Student: The target is an autophagy-related protein: MGKAKSFKDEFTFEQRLDEATDMLAKYPDRVPVIAEKYSRTDLPVLEKKKFLVPKDMSVGHFIHILSGRLRLAPGKALFVFVKDTLPQTSCLLNSVYETYKDEDGFLYMCYSSEKTFGGVATVL

The starting binder is: DEELKRLLKELKKRKQAVEEILDEVDIMMFKLVIKGMGGPEREIMKKLEAIAEILIAMHKELERQIDEVEEEMERRRKRREQQ

A model of the two together, with the target as the first chain:
């Protein structure tokens, strides 16, 4: 029960590419984003991990929405990573998307209660 | 067997519809955050968060039901193979 499948494990590359292509065609002012839990964090798993995010939304705005979706207590830390990078909260999602989008057309983000990423034992 | 296949198709259709509706709710929430949140916008956000919570619960229940139907279809297939 605690072993949630990743989006890439759940769907084939073709399925993911088809969906991202469709989303981008239907919603040209948005970018498709997958937000998944960092495996070593104690934060809850998002039940819905797929988001259509406006291009002009900042990372900080997105973190605000995720905090509500995860029902985090006020003051609970939430960080969002793209690969092994922690983008500044002022960055626009479109800029992050164009820089880091996957070959399947989705931007993959990982959320954690800690600023460290990559499995380095700087764990709390 | 054919009943289970029809049910599975309907459940997946409902799940897809819930996902699409939740995408629209997320977009509304995103636009409010970008606009900036005064008192009225905060009240709207609370309602959208409540709606999203309901949709997420529906999605989770639909996933559970889909899993249940798929397990039953597998059980029936195995019984047929034993004959």
């Amino acid at each position: 029960m605690g072993k949630a499948k990743s989006f890439k494990d759940e769907f084939t590359f073709e399925q993911r590419l088809d969906e991202a292509t469709d989303m981008l065609a239907k919603y040209p002012d948005r970018v498709p984003v997958i937000a998944e839990k960092y495996s070593r964090t104690d934060l809850p798993v998002l039940e819905k991990k797929k988001f259509l995010v406006p291009k002009d939304m900042s990372v900080g705005h997105f973190i605000h929405i995720l905090s509500g979706r995860l029902r985090l207590a006020p003051g609970k830390a939430l960080f969002v990573f793209v690969k092994d990078t922690l983008p500044q909260t002022s960055c626009l999602l479109n800029s992050v998307y164009e820089t880091y989008k996957d070959e399947d057309g989705f931007l993959y983000m990982c959320y954690s209660s800690e600023k460290t990423f990559g499995g380095v034992a700087t764990v709390l | 067997d054919e009943e289970l296949k029809r049910l599975l198709k309907e459940l997946k259709k409902r799940k897809q519809a819930v996902e699409e509706i939740l995408d629209e709710v997320d977009i509304m929430m995103f636009k409010l955050v970008i606009k900036g949140m005064g008192g009225p916008e905060r009240e709207i956000m609370k309602k959208l968060e409540a709606i999203a919570e309901i949709l997420i619960a529906m999605h989770k229940e639909l996933e559970r039901q889909i899993d249940e139907v798929e397990e039953e279809m597998e059980r029936r297939r195995k019984r047929r193979e034993q004959q």

Tutor: All structures and effects on binding here are computed predictions, not measurements.

Student: What does E24L do?

Tutor: Glu24, on the binder's first helix, only grazes target Tyr27. The variant is predicted to bind about as well as the start, which remains the running best. Leucine finds no lasting partner, so probably little is gained or lost.

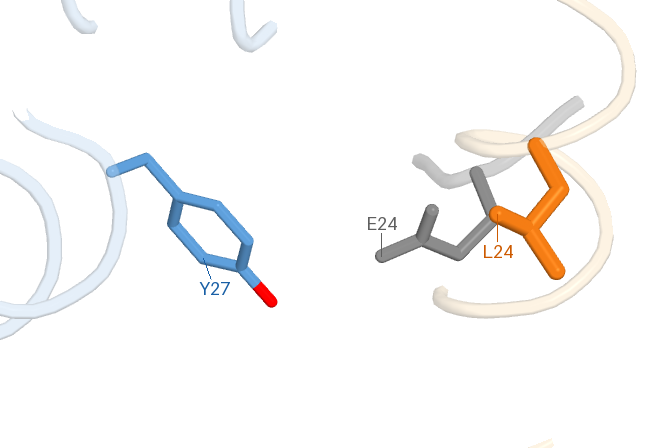
E24L beside target Tyr27, with the old side chain gray, the new one orange and target residues blue. Here and below, any dashes link polar atoms that lie close in one sampled model; some don't hold up in repeat predictions, and the text doesn't count them.

Student: And E63I, on the second helix?

Tutor: Binder Glu63 sits near the like charges of target Glu10 and Glu47. Predicted binding hardly moves, and the change is not kept. Isoleucine removes that repulsion and binder His59 meets target Lys48, but binder Ile56 leaves Glu47, perhaps offsetting the gains.

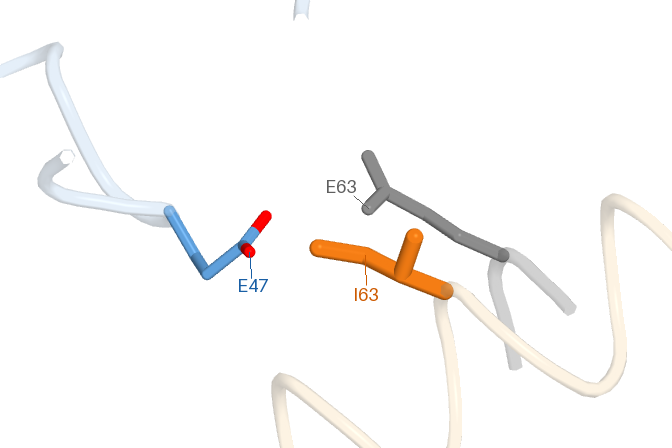
E63I beside target Glu47.

Student: What about D26Q?

Tutor: Asp26, on the binder's first helix, forms salt bridges with target Lys48 and Arg69 and rests against Phe51. This variant is predicted to bind far worse. It cannot be placed reliably, plausibly because a neutral amide cannot replace the charge pairing with both basic residues.

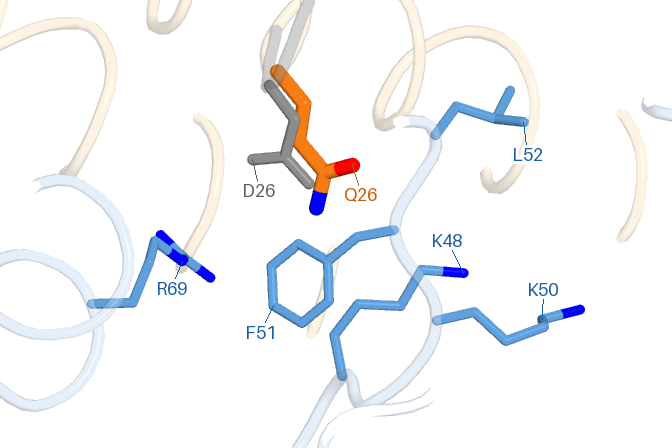
D26Q among target Lys48, Phe51 and Arg69.

Student: How does E19R fare?

Tutor: Glu19, on the same helix, brushes target Lys48 and Lys50. Reversing its charge leaves predicted binding much the same, so the start stays. Arginine holds no steady contact, suggesting the position contributes little in this pose.

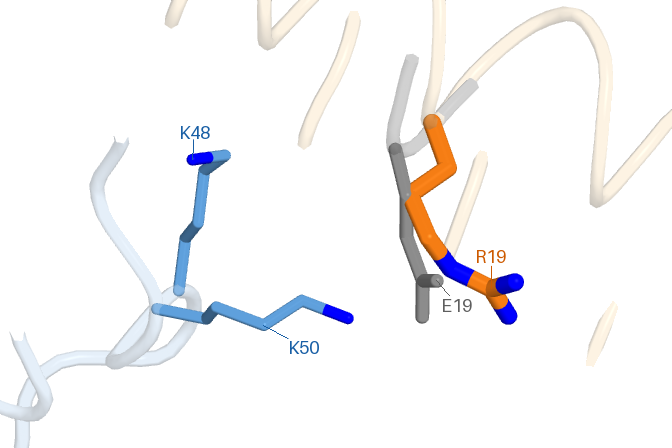
E19R near target Lys48 and Lys50.

Student: What happens with D23K/F30L?

Tutor: Both lie on the first helix. Binder Asp23 pairs with target Lys48 and touches Leu52, while binder Phe30 lies against the target's hydrophobic Val53, Pro54, Met57, Phe62 and Ile65. The pair is predicted to bind far worse, with no dependable pose. The new lysine may repel Lys48, but this variant cannot separate the changes.

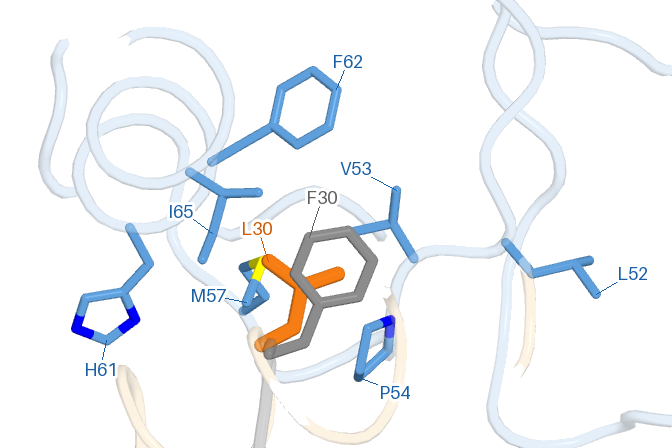
F30L, with the variant laid onto the earlier pose, near target Val53, Pro54, Met57, Phe62 and Ile65.

Student: And D26F/I27L?

Tutor: Binder Asp26 bridges target Lys48 and Arg69, and its neighbour Ile27 leans on target Arg30. Predicted binding is far worse, and the placement becomes uncertain. Trading a carboxylate for a bulky ring is the likely cause, though I27L may contribute.

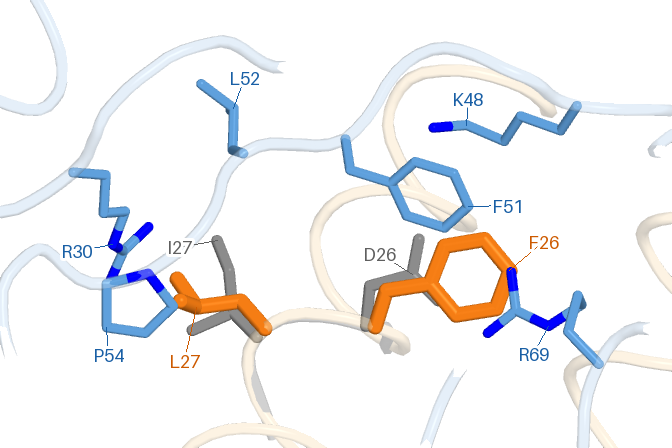
D26F/I27L laid onto the earlier pose, near target Arg30, Lys48, Phe51 and Arg69.

Student: What does K31R do?

Tutor: Lys31, on the first helix, lies near the like charge of target Arg30. The variant is predicted to bind about equally well and is set aside. Arginine keeps the positive charge and settles on no partner, which may explain that.

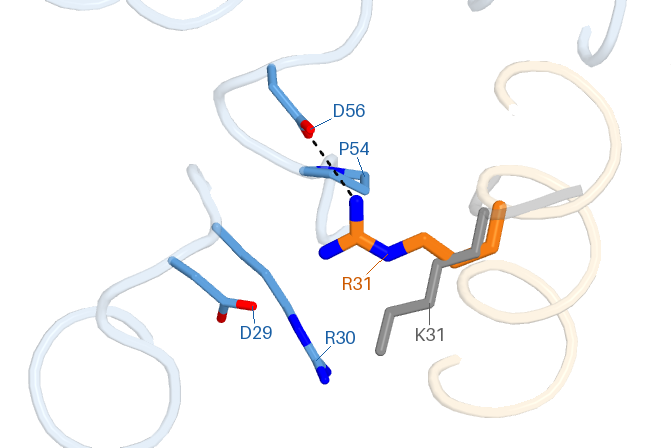
K31R near target Asp29, Arg30 and Asp56.

Student: How about M45G?

Tutor: Met45, on the second helix, just reaches target Ile65. Predicted binding is essentially unchanged, so methionine stays. Glycine makes no lasting contact, and new hydrogen bonds from binder Gln16 and Asp23 may balance packing lost at Ile27 and Phe30.

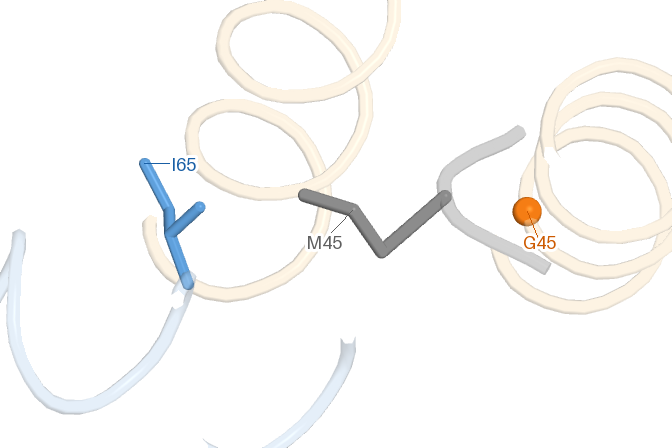
M45G beside target Ile65.

Student: What about F30L alone?

Tutor: Binder Phe30 covers the target's hydrophobic patch around Met57 and Ile65. With leucine, the design is predicted to bind far better and becomes the running best. The pose shifts: Leu30 touches target Met57, His61, His64 and Ile65, binder Gln16 hydrogen-bonds to target Lys50, and binder Glu20 pairs with target Lys26. The smaller hydrophobic side chain probably lets the helix settle differently. This also points to D23K as the trouble in D23K/F30L.

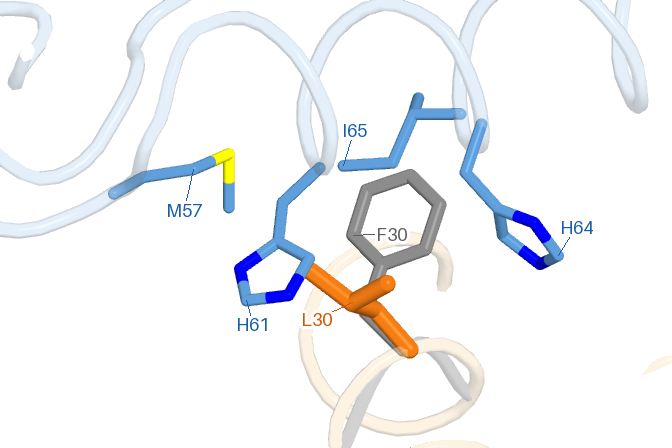
F30L, with the old binder laid onto the new pose, among target Met57, His61, His64 and Ile65.

Student: What comes of E19Q/D23S?

Tutor: Binder Glu19 now forms a salt bridge with target Lys50. Binder Asp23 forms one with target Lys48, touches Phe51 and Leu52, and hydrogen-bonds to the Leu52 backbone. The variant is predicted to bind far worse than the running best. No trustworthy pose emerges, probably because two acids facing lysines vanish together; their shares are unknown.

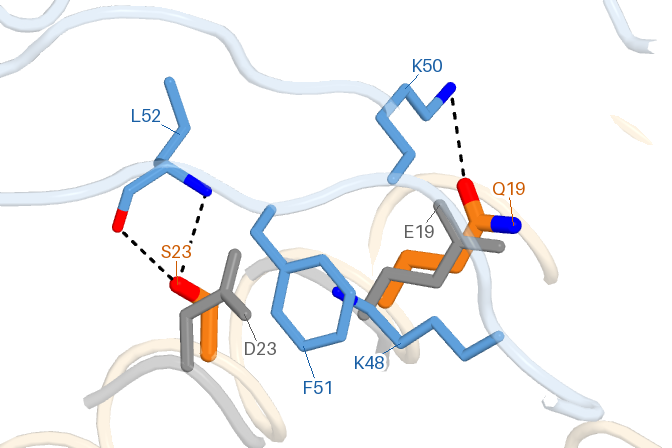
E19Q/D23S near target Lys48, Lys50, Phe51 and Leu52.

Student: And K12R/E63S?

Tutor: Lys12, early in the first helix, has no steady partner, and binder Glu63 sits near negatively charged target Glu47. This pair is predicted to bind better, and both changes carry forward. Ser63 hydrogen-bonds to Glu47, which binder His59 now touches too, while Arg12 stays unengaged. Swapping repulsion for a hydrogen bond may help, but neither change is isolated, and removing the charge with E63I made little difference earlier.

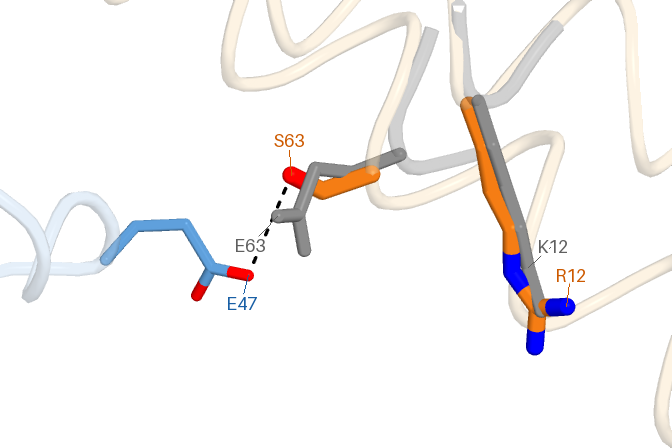
K12R/E63S with target Glu47.

Student: What does L22Q/E70L do?

Tutor: Leu22, on the first helix, rests against target Lys48 and Arg69; Glu70, on the second, has no lasting contact. Predicted binding improves, making this the running best. Gln22 keeps both neighbours and Leu70 gains none. Elsewhere, binder Arg12 reaches target Phe11, and binder Glu19 makes a backbone hydrogen bond with target Lys48. A polar amide may suit these charged surroundings better than leucine, though either change could be responsible.

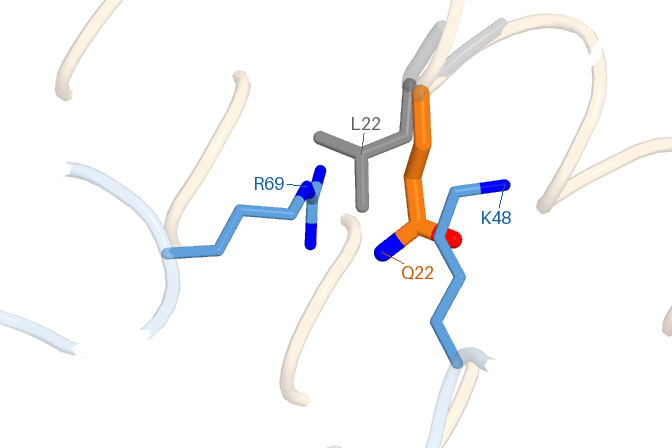
L22Q beside target Lys48 and Arg69.

Student: How does E20Y/Q22W fare?

Tutor: Glu20, on the first helix, pairs with target Lys26, hydrogen-bonds to Tyr27 and touches Leu52; binder Gln22 lies against target Lys48 and Arg69. The variant is predicted to bind worse. Both aromatic replacements keep the packing, but Tyr20 loses the salt bridge and hydrogen bond. That loss is a likely cause, although tryptophan's bulk may also matter.

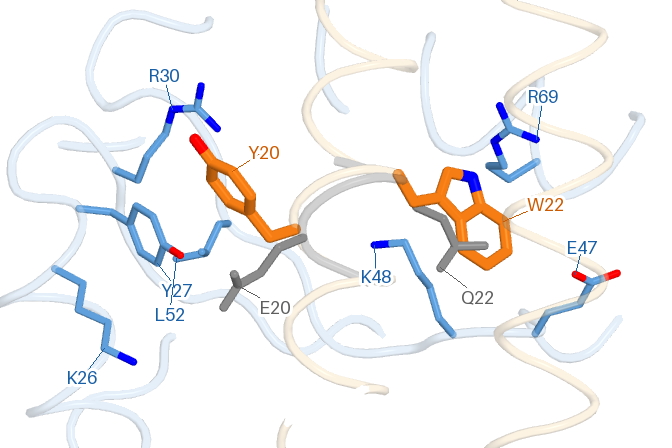
E20Y/Q22W among target Lys26, Tyr27, Lys48, Leu52 and Arg69.

Student: What about Q22D?

Tutor: Binder Gln22 again starts against target Lys48 and Arg69. With aspartate, the design is predicted to bind worse, even though it keeps both contacts and adds a salt bridge to Arg69. The contacts do not explain this result.

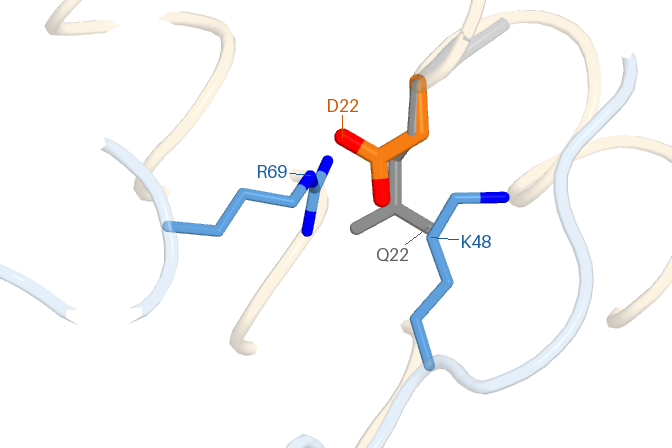
Q22D beside target Lys48 and Arg69.

Student: And R12K/E20G?

Tutor: Binder Arg12 rests on target Phe11, and binder Glu20 engages target Lys26, Tyr27 and Leu52. Worse binding is predicted. Lys12 only skims Phe11, Gly20 holds nothing, and binder Gln16 loses its hydrogen bond to target Lys50. A new salt bridge from binder Lys15 to target Glu47 apparently cannot compensate. Losing Glu20 probably matters, but it is not changed alone.

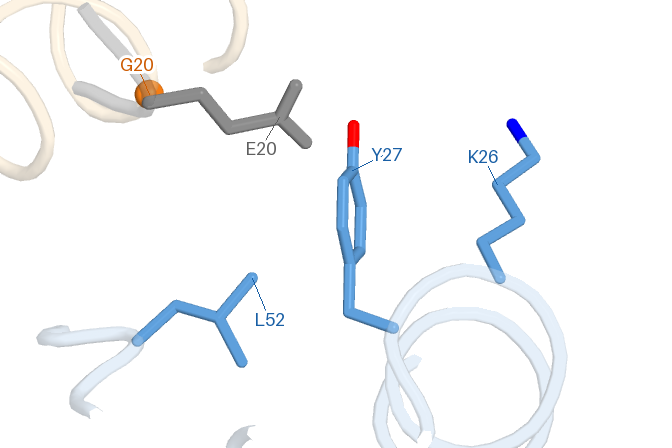
E20G near target Lys26, Tyr27 and Leu52.

Student: What happens with D26M/H59Y?

Tutor: Binder Asp26 now pairs with target Arg69 and touches Ile65, while His59, on the second helix, lies against target Glu47 and Lys48. This variant is predicted to bind far worse. Met26 contacts target Phe51, Ile65 and Arg69 without the salt bridge, and Tyr59 adds a hydrogen bond to the Glu47 backbone. The missing charge would fit all the Asp26 replacements, though H59Y may play a part.

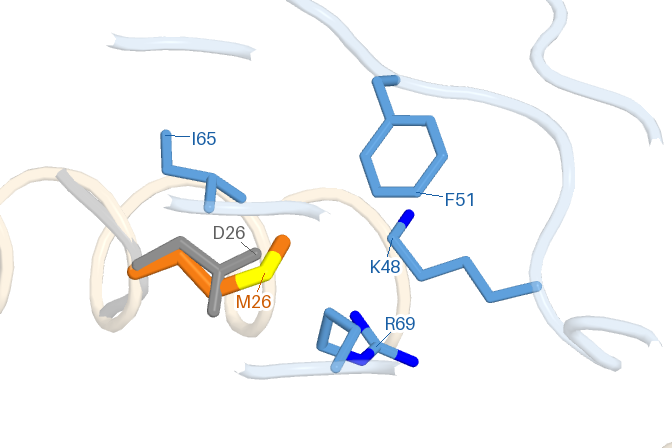
D26M among target Lys48, Phe51, Ile65 and Arg69.

Student: Which design is best overall?

Tutor: The one carrying K12R/L22Q/F30L/E63S/E70L, which has a confidently modelled interface and is predicted to bind far better than the start: DEELKRLLKELRKRKQAVEEIQDEVDIMMLKLVIKGMGGPEREIMKKLEAIAEILIAMHKELSRQIDEVLEEMERRRKRREQQ

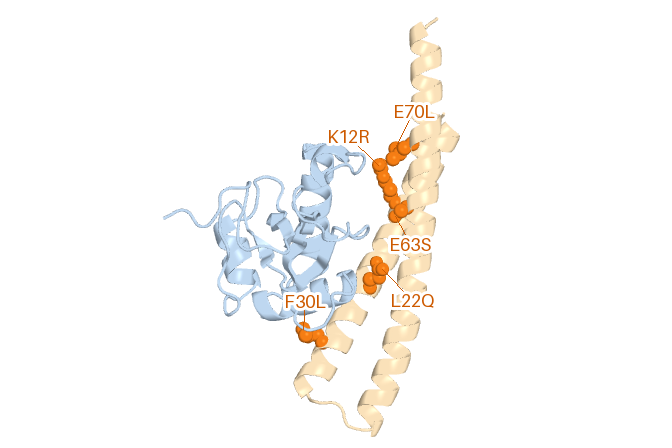
The final complex, with the target pale blue, the binder pale orange and side chains that differ from the start as orange spheres.

Student: So what does this target want from a binder?

Tutor: The predictions favor an acidic first helix facing the target's basic residues. The clearest case is binder Asp26 against target Arg69. Paired changes also support Asp23, Glu19 and Glu20, which meet target Lys48, Lys50 and Lys26 respectively. At binder position 30, leucine is strongly favored over phenylalanine, fitting against target Met57, His61 and His64.

Position 22 does better with neutral glutamine than aspartate, so an extra salt bridge is not automatically a gain. Binder Arg12, Ser63 and Leu70 belong to favorable pairs, but their individual worth is unresolved. On the second helix, Glu53 pairs with target Arg71, and His59 lies against target Glu47 and Lys48. Above all, the predictions argue against neutralizing or reversing the binder's acids at 23 and 26, or trading charge pairs for bulkier packing.